# Nanobody design against a DUF6894 domain-containing protein

The target is a DUF6894 domain-containing protein from the Rhizobium/Agrobacterium group.

Target sequence: MTRYFFQIRRGGVTITDEEGDEFDSIDEAHANAIRAVRELLAARIKNGAMILDEHMEIRDETGALVVAVSFHDVIKRHLGR

Starting nanobody, numbered sequentially along the chain: QVQLVESGGGLVQAGDSLRLSCAASGLIIDIASLGWFRQAPGREREFVASINWRGRTSYGTDSVKGRFAISRDNAKNTMYLQMNSLKPEDTAVYYCAARVGSRKGEPYDYWGQGTQVTVSS

This is the structural model for those sequences.
């Protein structure tokens, strides 16, 4: 079990995750982040809100960036062509 | 302009349940930290419950934690407080609040006008 922290960057604003979650691996944490981004995007679409250029960053206990999930990249996977 | 509007308050008997709603406009709540506070006449405003953007919850007292449940519906841009097993000491004006960004312990940026909850014995 390793603790990872999920941070969202929206333009100049950073939304931190001060508690984090424990995962067996970075792969599990990454899959969780992708699911979380899908849920946020779905809610934005249902609410009529714009999809902005945002990233969900996964950071370790030292604060180092391990991987980032682009909101735009996630939605692109669901577009034809 | 951001508005938070509480609803669902009223007069109930001890032991009853109520569900409070907090509808937001001008702010997309999906990445906001959200909270409920309450204030009885002549008393200081009291923390009741909070939920962060990750869905983690916190409660002010053990009595509240066992009876109240905070939740959020980002698609409806709305937060809820389910209040079960209500007691006369729960009588207060209930306020919702929202904070966008960042660090734990920062003041809430937006507040609703409040909704009255009255619990008779």
């Amino acid at each position: 079990m390793t603790r990872y922290f999920f941070q969202i960057r929206r333009g100049g604003v950073t939304i931190t995750d001060e508690e984090g979650d424990e995962f067996d691996s970075i792969d599990e944490a990454h899959a969780n982040a992708i699911r979380a981004v899908r849920e946020l995007l779905a809610a934005r679409i249902k609410n009529g809100a714009m999809i902005l250029d945002e990233h969900m960053e996964i950071r370790d206990e030292t604060g180092a960036l391990v991987v980032a999930v682009s909101f735009h990249d996630v939605i692109k996977r669901h577009l034809g062509r | 302009q951001v508005q938070l509007v509480e609803s669902g308050g009223g007069l109930v008997q001890a032991g009853d349940s109520l569900r409070l709603s907090c509808a937001a406009s001008g702010l997309i709540i999906d990445i906001a930290s959200l909270g409920w506070f309450r204030q009885a006449p002549g008393r200081e405003r009291e923390f009741v419950a909070s939920i962060n953007w990750r869905g983690r919850t916190s409660y002010g007292t053990d009595s509240v934690k066992g009876r109240f449940a905070i939740s959020r519906d980002n698609a409806k841009n709305t937060m809820y407080l389910q209040m079960n097993s209500l007691k006369p000491e729960d009588t207060a004006v209930y306020y919702c609040a929202a904070r966008v960004g960042s660090r734990k312990g920062e003041p809430y940026d937006y507040w609703g006008q409040g909704t009255q909850v009255t619990v008779s014995s």

All structures and effects described here are a model's predictions, plausible but untested by experiment.

## Trial 1: S102K + R103S

In the binder's CDR3, Ser102 and Arg103 graze target Thr16 and Glu18, and Ser102 also brushes Thr14. It is S102K + R103S whose consequences are modelled here: binding roughly holds. Lys102 finds no lasting partner and Ser103 only skims Glu18, so there was probably little to lose.

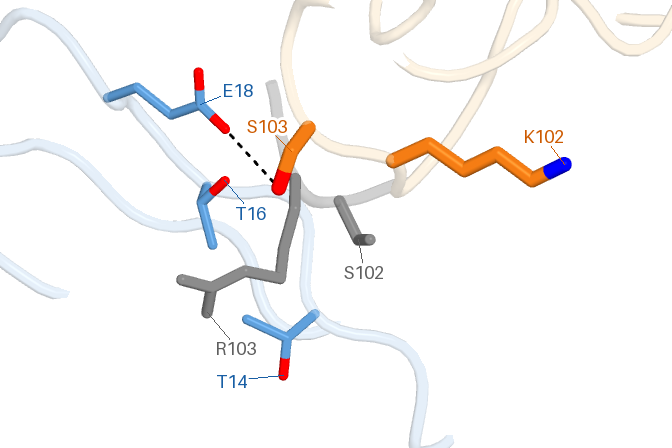
S102K + R103S near target Thr14, Thr16 and Glu18, with old side chains gray, new ones orange and target residues blue. The close-ups each come from a single predicted structure, whose polar contacts are dashed; the text follows the consensus of the predictions, so the two can differ.

## Trial 2: R103A

Consider R103A, which trims the arginine grazing target Thr16 and Glu18. Relative to the incumbent, still the starting design, predicted affinity is essentially neither raised nor lowered. Ala103 makes no stable contact, suggesting that the arginine contributes little here.

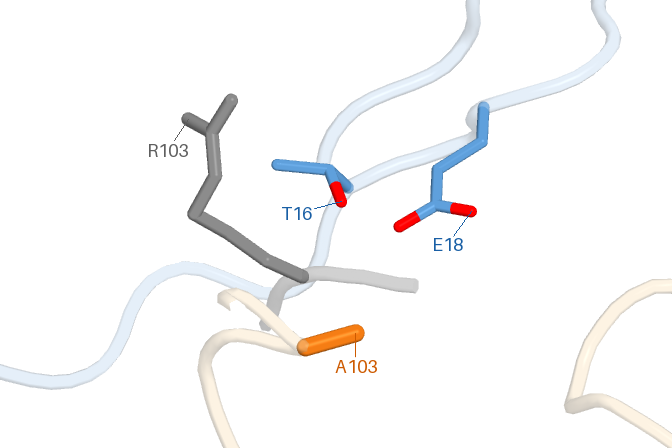
R103A with target Thr16 and Glu18.

## Trial 3: I31Y

Binder Ile31, in CDR1, rests against target Arg10 and Ile15. With I31Y, predicted affinity stays about where it was. The tyrosine meets target Ile8, Ile15 and Leu40 and hydrogen-bonds to Arg44 and Glu54. However, binder Asp30 and Arg56 lose salt bridges to target Arg10 and Glu19, which may offset the gain. The mutation is not kept.

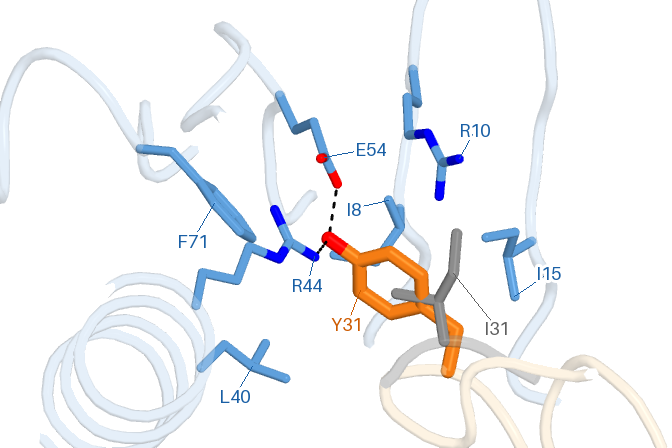
I31Y with target Ile8, Ile15, Leu40, Arg44 and Glu54.

## Trial 4: R54Y + R103K

Binder Arg54, in CDR2, lies against target Phe6 and forms salt bridges with Asp17 and Asp21, while binder Arg103 skims Thr16 and Glu18. According to the structural model, R54Y + R103K increases binding, and this variant becomes the incumbent.

Tyr54 contacts target Phe6, Asp17 and Gly20 and hydrogen-bonds to the latter two, while its backbone bonds to Asn32 and Arg35. Lys103 remains peripheral. A ring with a hydroxyl plausibly suits this partly greasy, partly polar patch, though the trial cannot separate the two mutations.

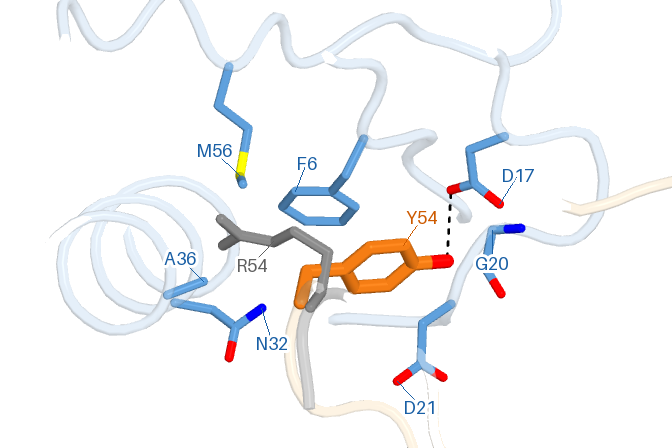
R54Y, with the old binder laid onto the new pose, beside target Phe6, Asp17, Gly20 and Asn32.

## Trial 5: I31Y

I31Y is now made in the new incumbent, where Ile31 touches only target Ile15. In simulations of the complex, the variant binds far more favorably and becomes the incumbent.

Tyr31 again nestles among the target's hydrophobic Ile8, Ile15 and Leu40 and hydrogen-bonds to Arg44 and Glu54. This time no salt bridge is lost; the one from binder Asp30 to target Arg10 has already gone. The same mutation can evidently be worth more on a different background.

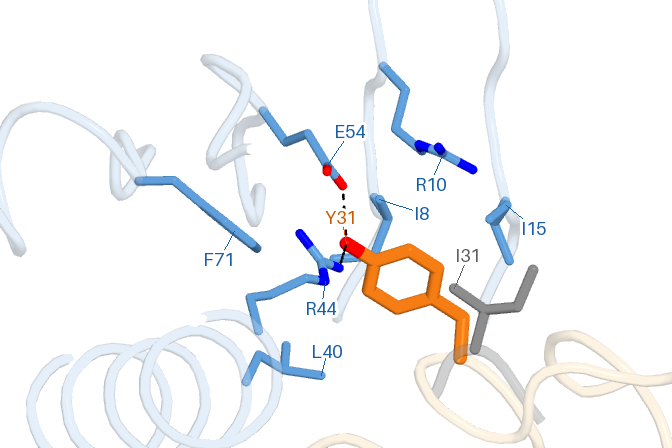
I31Y with target Ile8, Ile15, Leu40, Arg44 and Glu54.

## Trial 6: K104N

Binder Lys104, in CDR3, hydrogen-bonds through its backbone to target Glu18. It is K104N whose effect is computed here: binding worsens. Asn104 bonds to the Glu18 backbone instead. Losing a positive charge near the acidic Glu18 and Glu19 may explain the cost.

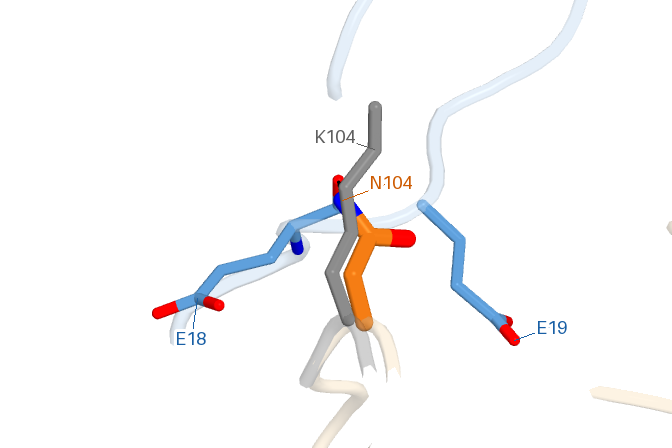
K104N with target Glu18 and Glu19.

## Trial 7: P107L

Consider P107L, at a CDR3 proline that only brushes target Glu19. Relative to the incumbent, predicted affinity is lowered. Leu107 has no consistent partner, and binder Arg99 gains a salt bridge to Glu19. The contacts do not explain the decline; proline may help hold the loop's shape.

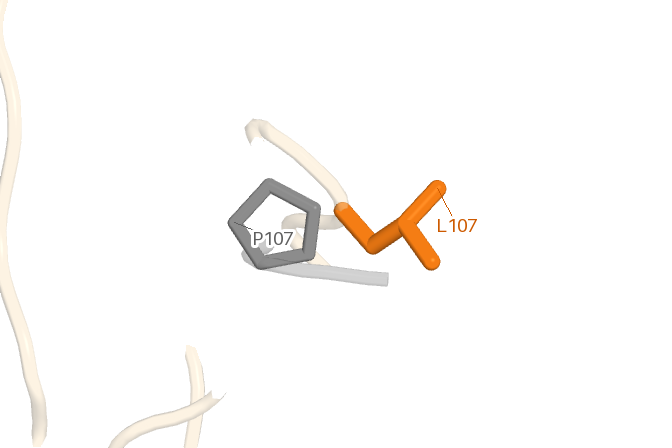
P107L, with the old binder laid onto the new pose and no target residue close enough to draw.

## Trial 8: Y31N + G101R

Binder Tyr31 occupies the site lined by target Ile8, Ile15 and Leu40, and binder Gly101 grazes Ile15 and Thr16. With Y31N + G101R, predicted affinity falls sharply. The model cannot place the binder reliably. Removing the ring or crowding the glycine's position could each be responsible.

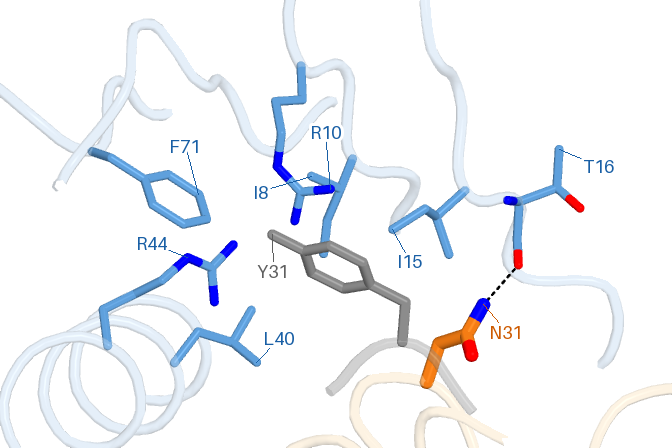
Y31N with target Ile8, Ile15, Leu40 and Arg44.

## Trial 9: W53L + S102K

Binder Trp53, in CDR2, leans on target Ile8 and Asp17. Binder Ser102 now lies closely along the target's loop, hydrogen-bonding to Thr16, Asp17, Glu18 and Glu19, largely through their backbone. According to the structural model, W53L + S102K greatly decreases binding.

No dependable pose emerges. Lysine was tolerated in trial 1, when position 102 was loosely engaged, but may not fit this closer arrangement. The loss of tryptophan could equally be the cause.

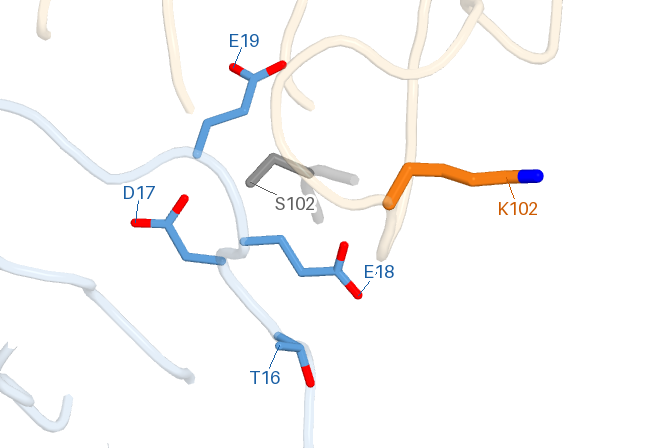
S102K, with the variant laid onto the earlier design's pose, beside target Thr16 to Glu19.

## Trial 10: S102Y + K103Y

S102Y + K103Y replaces that same serine and the neighboring lysine, which rests against target Glu18. In simulations, the variant binds far less favorably than the incumbent. Its placement is too uncertain to read contacts. Two bulky rings may obstruct the close approach to the target's loop, and a favorable charge is also gone.

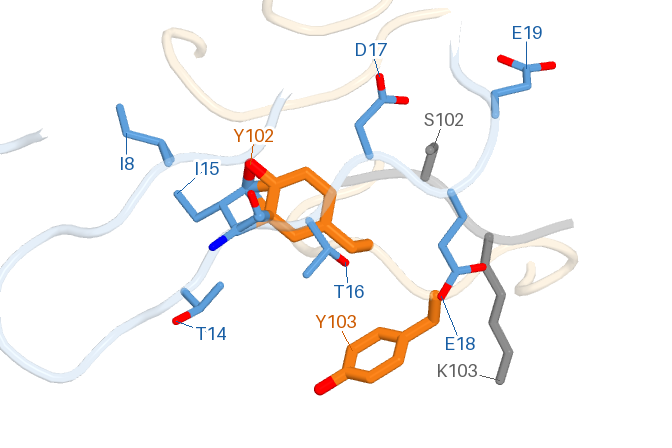
S102Y + K103Y with target Ile15 and Thr16 to Glu19.

## Trial 11: D30Y + Y54L

Binder Asp30 touches target Leu40 and forms a salt bridge with Arg44; binder Tyr54 contacts Phe6 and hydrogen-bonds to Asp17. It is D30Y + Y54L whose consequences are predicted here: binding worsens greatly. The model settles on no trustworthy complex. The pair removes both an acid and a hydroxyl with target partners, and either loss may matter.

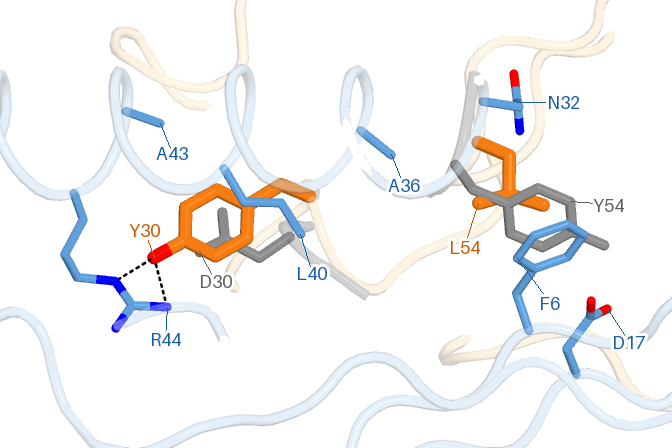
D30Y + Y54L with target Phe6, Asp17, Leu40 and Arg44.

## Trial 12: Y31L

Consider Y31L, at the tyrosine that contacts target Ile8, Ile15 and Leu40 and bonds to Arg44 and Glu54. Relative to the incumbent, predicted affinity is much lowered. Leu31 keeps the hydrophobic partners but neither hydrogen bond, and binder Ser102 loses its bond to the Glu19 backbone. A branched side chain probably fills this site less well than a flat ring.

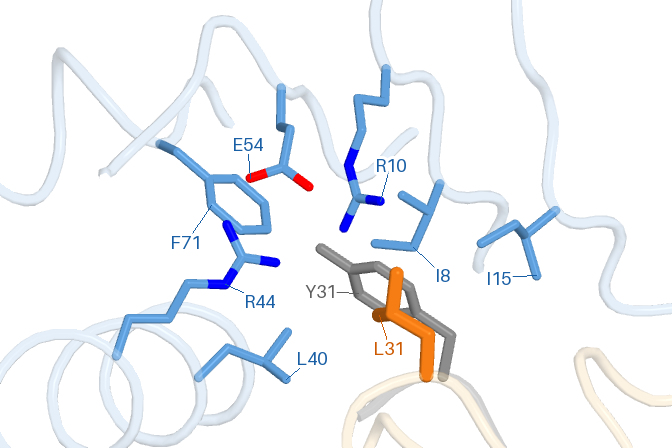
Y31L with target Ile8, Ile15, Leu40, Arg44 and Glu54.

## Trial 13: G55L

Binder Gly55, in CDR2, has no lasting contact with the target. With G55L, predicted affinity rises, and the variant becomes the incumbent. Leu55 reaches Ala36 and Glu39 on a target helix, probably adding buried surface while leaving the other contacts intact.

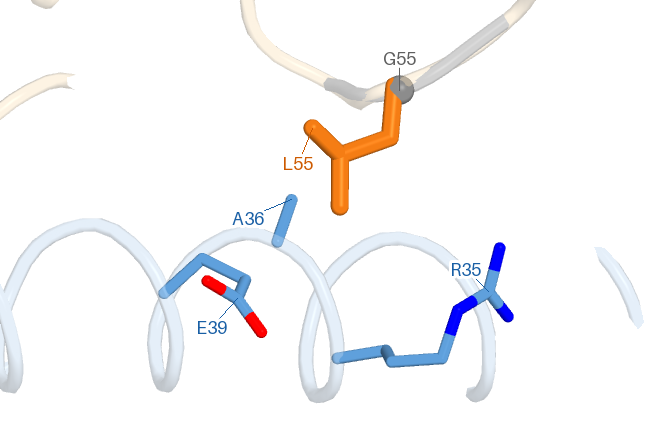
G55L with target Arg35, Ala36 and Glu39.

## Trial 14: Y31W + S102N

Binder Tyr31 now touches target Arg10 alongside its earlier partners, and Ser102 still bonds along target Thr16 to Glu19. According to the structural model, Y31W + S102N decreases binding.

Trp31 extends to target Phe71 and presses against Arg44 and Glu54 without hydrogen-bonding to them. Asn102 remains well bonded to the loop. Broader contact does not ensure a better fit: either larger side chain may be slightly cramped.

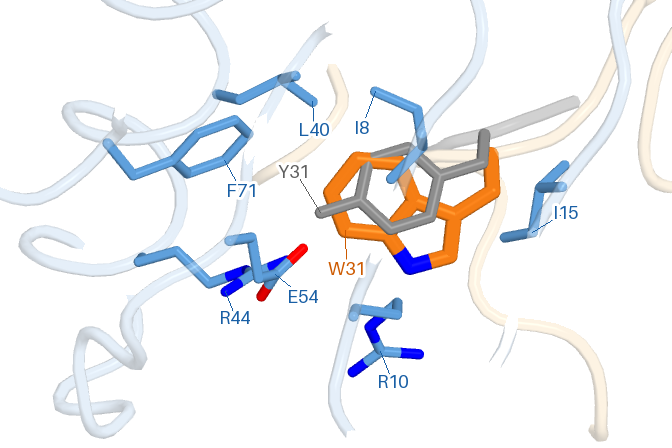
Y31W with target Ile8, Arg44, Glu54 and Phe71.

## Trial 15: W53L + K103Y

Binder Trp53 contacts target Ile8 and Asp17 and hydrogen-bonds to the Phe6 backbone, while binder Lys103 rests against Glu18. In simulations, the W53L + K103Y variant binds far less favorably than the incumbent.

Leu53 retains only Ile8, and Tyr103 still touches Glu18. Binder Ser102 loses bonds to the target's backbone, and Tyr31 loses target Leu40. The interface seems to loosen widely, but neither mutation can be singled out.

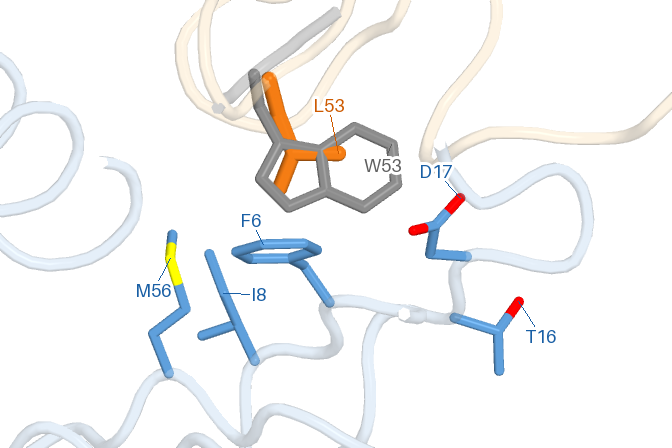
W53L with target Phe6, Ile8 and Asp17.

## Trial 16: Y54R

Binder Tyr54 lies against target Phe6, Asp17 and Met56, with hydrogen bonds to Asp17 and, through its backbone, Asn32. It is Y54R, restoring the starting residue, whose effect is modelled here: binding worsens greatly.

Arg54 regains salt bridges to target Asp17 and Asp21 but loses Met56 and Asn32. Binder Trp53 loses its hold on target Phe6 and Ile8, and Leu55 loses Ala36. Charge pairing apparently cannot replace the way tyrosine seats CDR2.

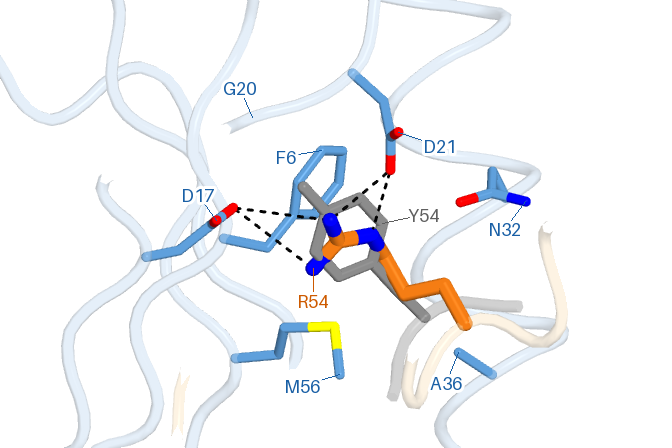
Y54R with target Phe6, Asp17, Asp21 and Met56.

## Trial 17: Y54V

Consider Y54V, which shortens the same residue between target Phe6, Asp17 and Met56. Relative to the incumbent, predicted affinity is lowered. Val54 keeps Phe6, Met56 and the backbone bond to Asn32, but not Asp17, and binder Arg56 loses its salt bridge to target Asp21. Retained hydrophobic contact may explain why valine costs less than arginine.

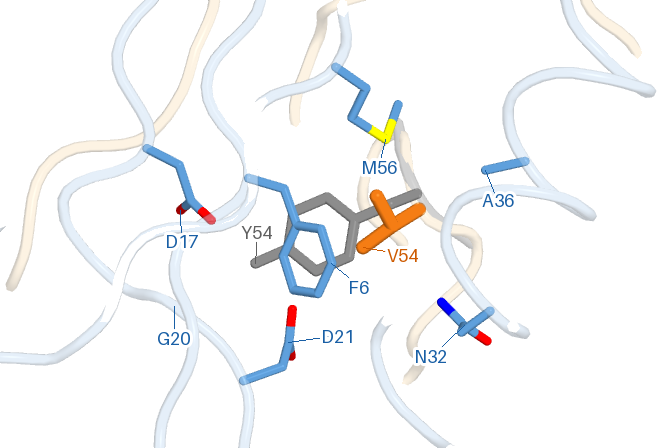
Y54V with target Phe6, Asp17, Asn32 and Met56.

## Trial 18: Y31F

Y31F removes the hydroxyl that links binder Tyr31 to target Arg44 and Glu54. With this mutation, predicted affinity stays about level, and the incumbent is retained. Phe31 sits among target Ile8, Ile15, Leu40 and Phe71. Set beside leucine's result, this suggests that the ring matters more than the hydrogen bonds.

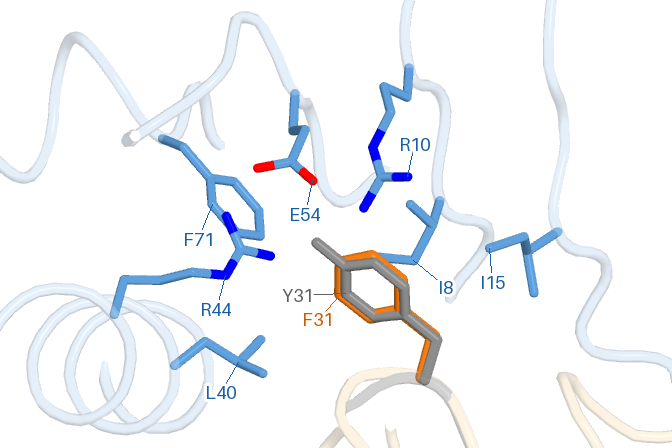
Y31F with target Ile8, Ile15, Leu40 and Phe71.

## Trial 19: Y31Q

Y31Q puts a flexible amide in place of the ring contacting target Ile8, Arg10, Ile15 and Leu40. According to the structural model, it decreases binding. Gln31 keeps Ile8, Ile15 and a hydrogen bond to Glu54, but loses Arg10, Leu40 and Arg44. That bond may soften the loss compared with leucine, without making up for the ring.

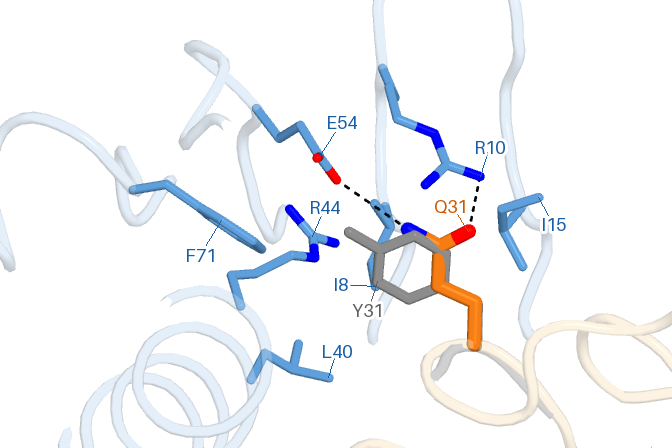
Y31Q with target Ile8, Ile15, Leu40 and Glu54.

## Final design and what the target favors

The best design is the trial 13 variant, carrying I31Y + R54Y + G55L + R103K. It is predicted to bind far better than the start, with a confidently modelled interface.

Final sequence: QVQLVESGGGLVQAGDSLRLSCAASGLIIDYASLGWFRQAPGREREFVASINWYLRTSYGTDSVKGRFAISRDNAKNTMYLQMNSLKPEDTAVYYCAARVGSKKGEPYDYWGQGTQVTVSS

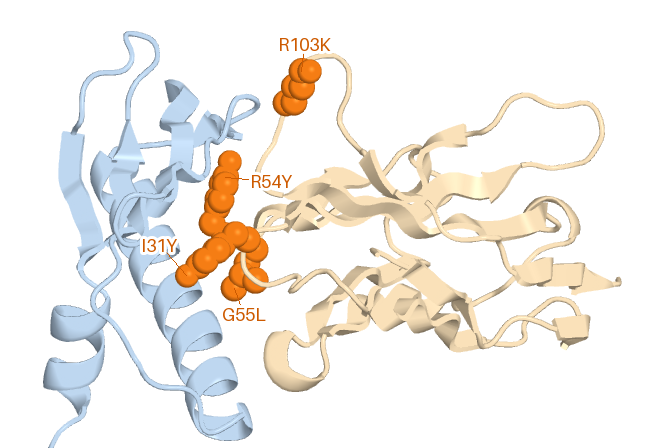
The final complex, with the target pale blue, the binder pale orange and side chains that differ from the start as orange spheres.

The predictions favor a six-membered aromatic ring, tyrosine or phenylalanine, at binder position 31, among target Ile8, Ile15 and Leu40. At position 54 they favor tyrosine, which both covers target Phe6 and Met56 and bonds to Asp17. Leucine at 55 adds useful contact with the target's helix, and Lys104 and Pro107 are worth keeping in CDR3.

Binder Asp30, Trp53, Ser102 and Lys103 also support the modelled interface, though in this arrangement they were only replaced in pairs. The predictions suggest retaining an acid facing target Arg44, a large ring by Ile8, and a small polar residue followed by a basic one along the acidic loop. They disfavor nonaromatic residues at 31 and valine or arginine at 54, even when arginine brings extra salt bridges.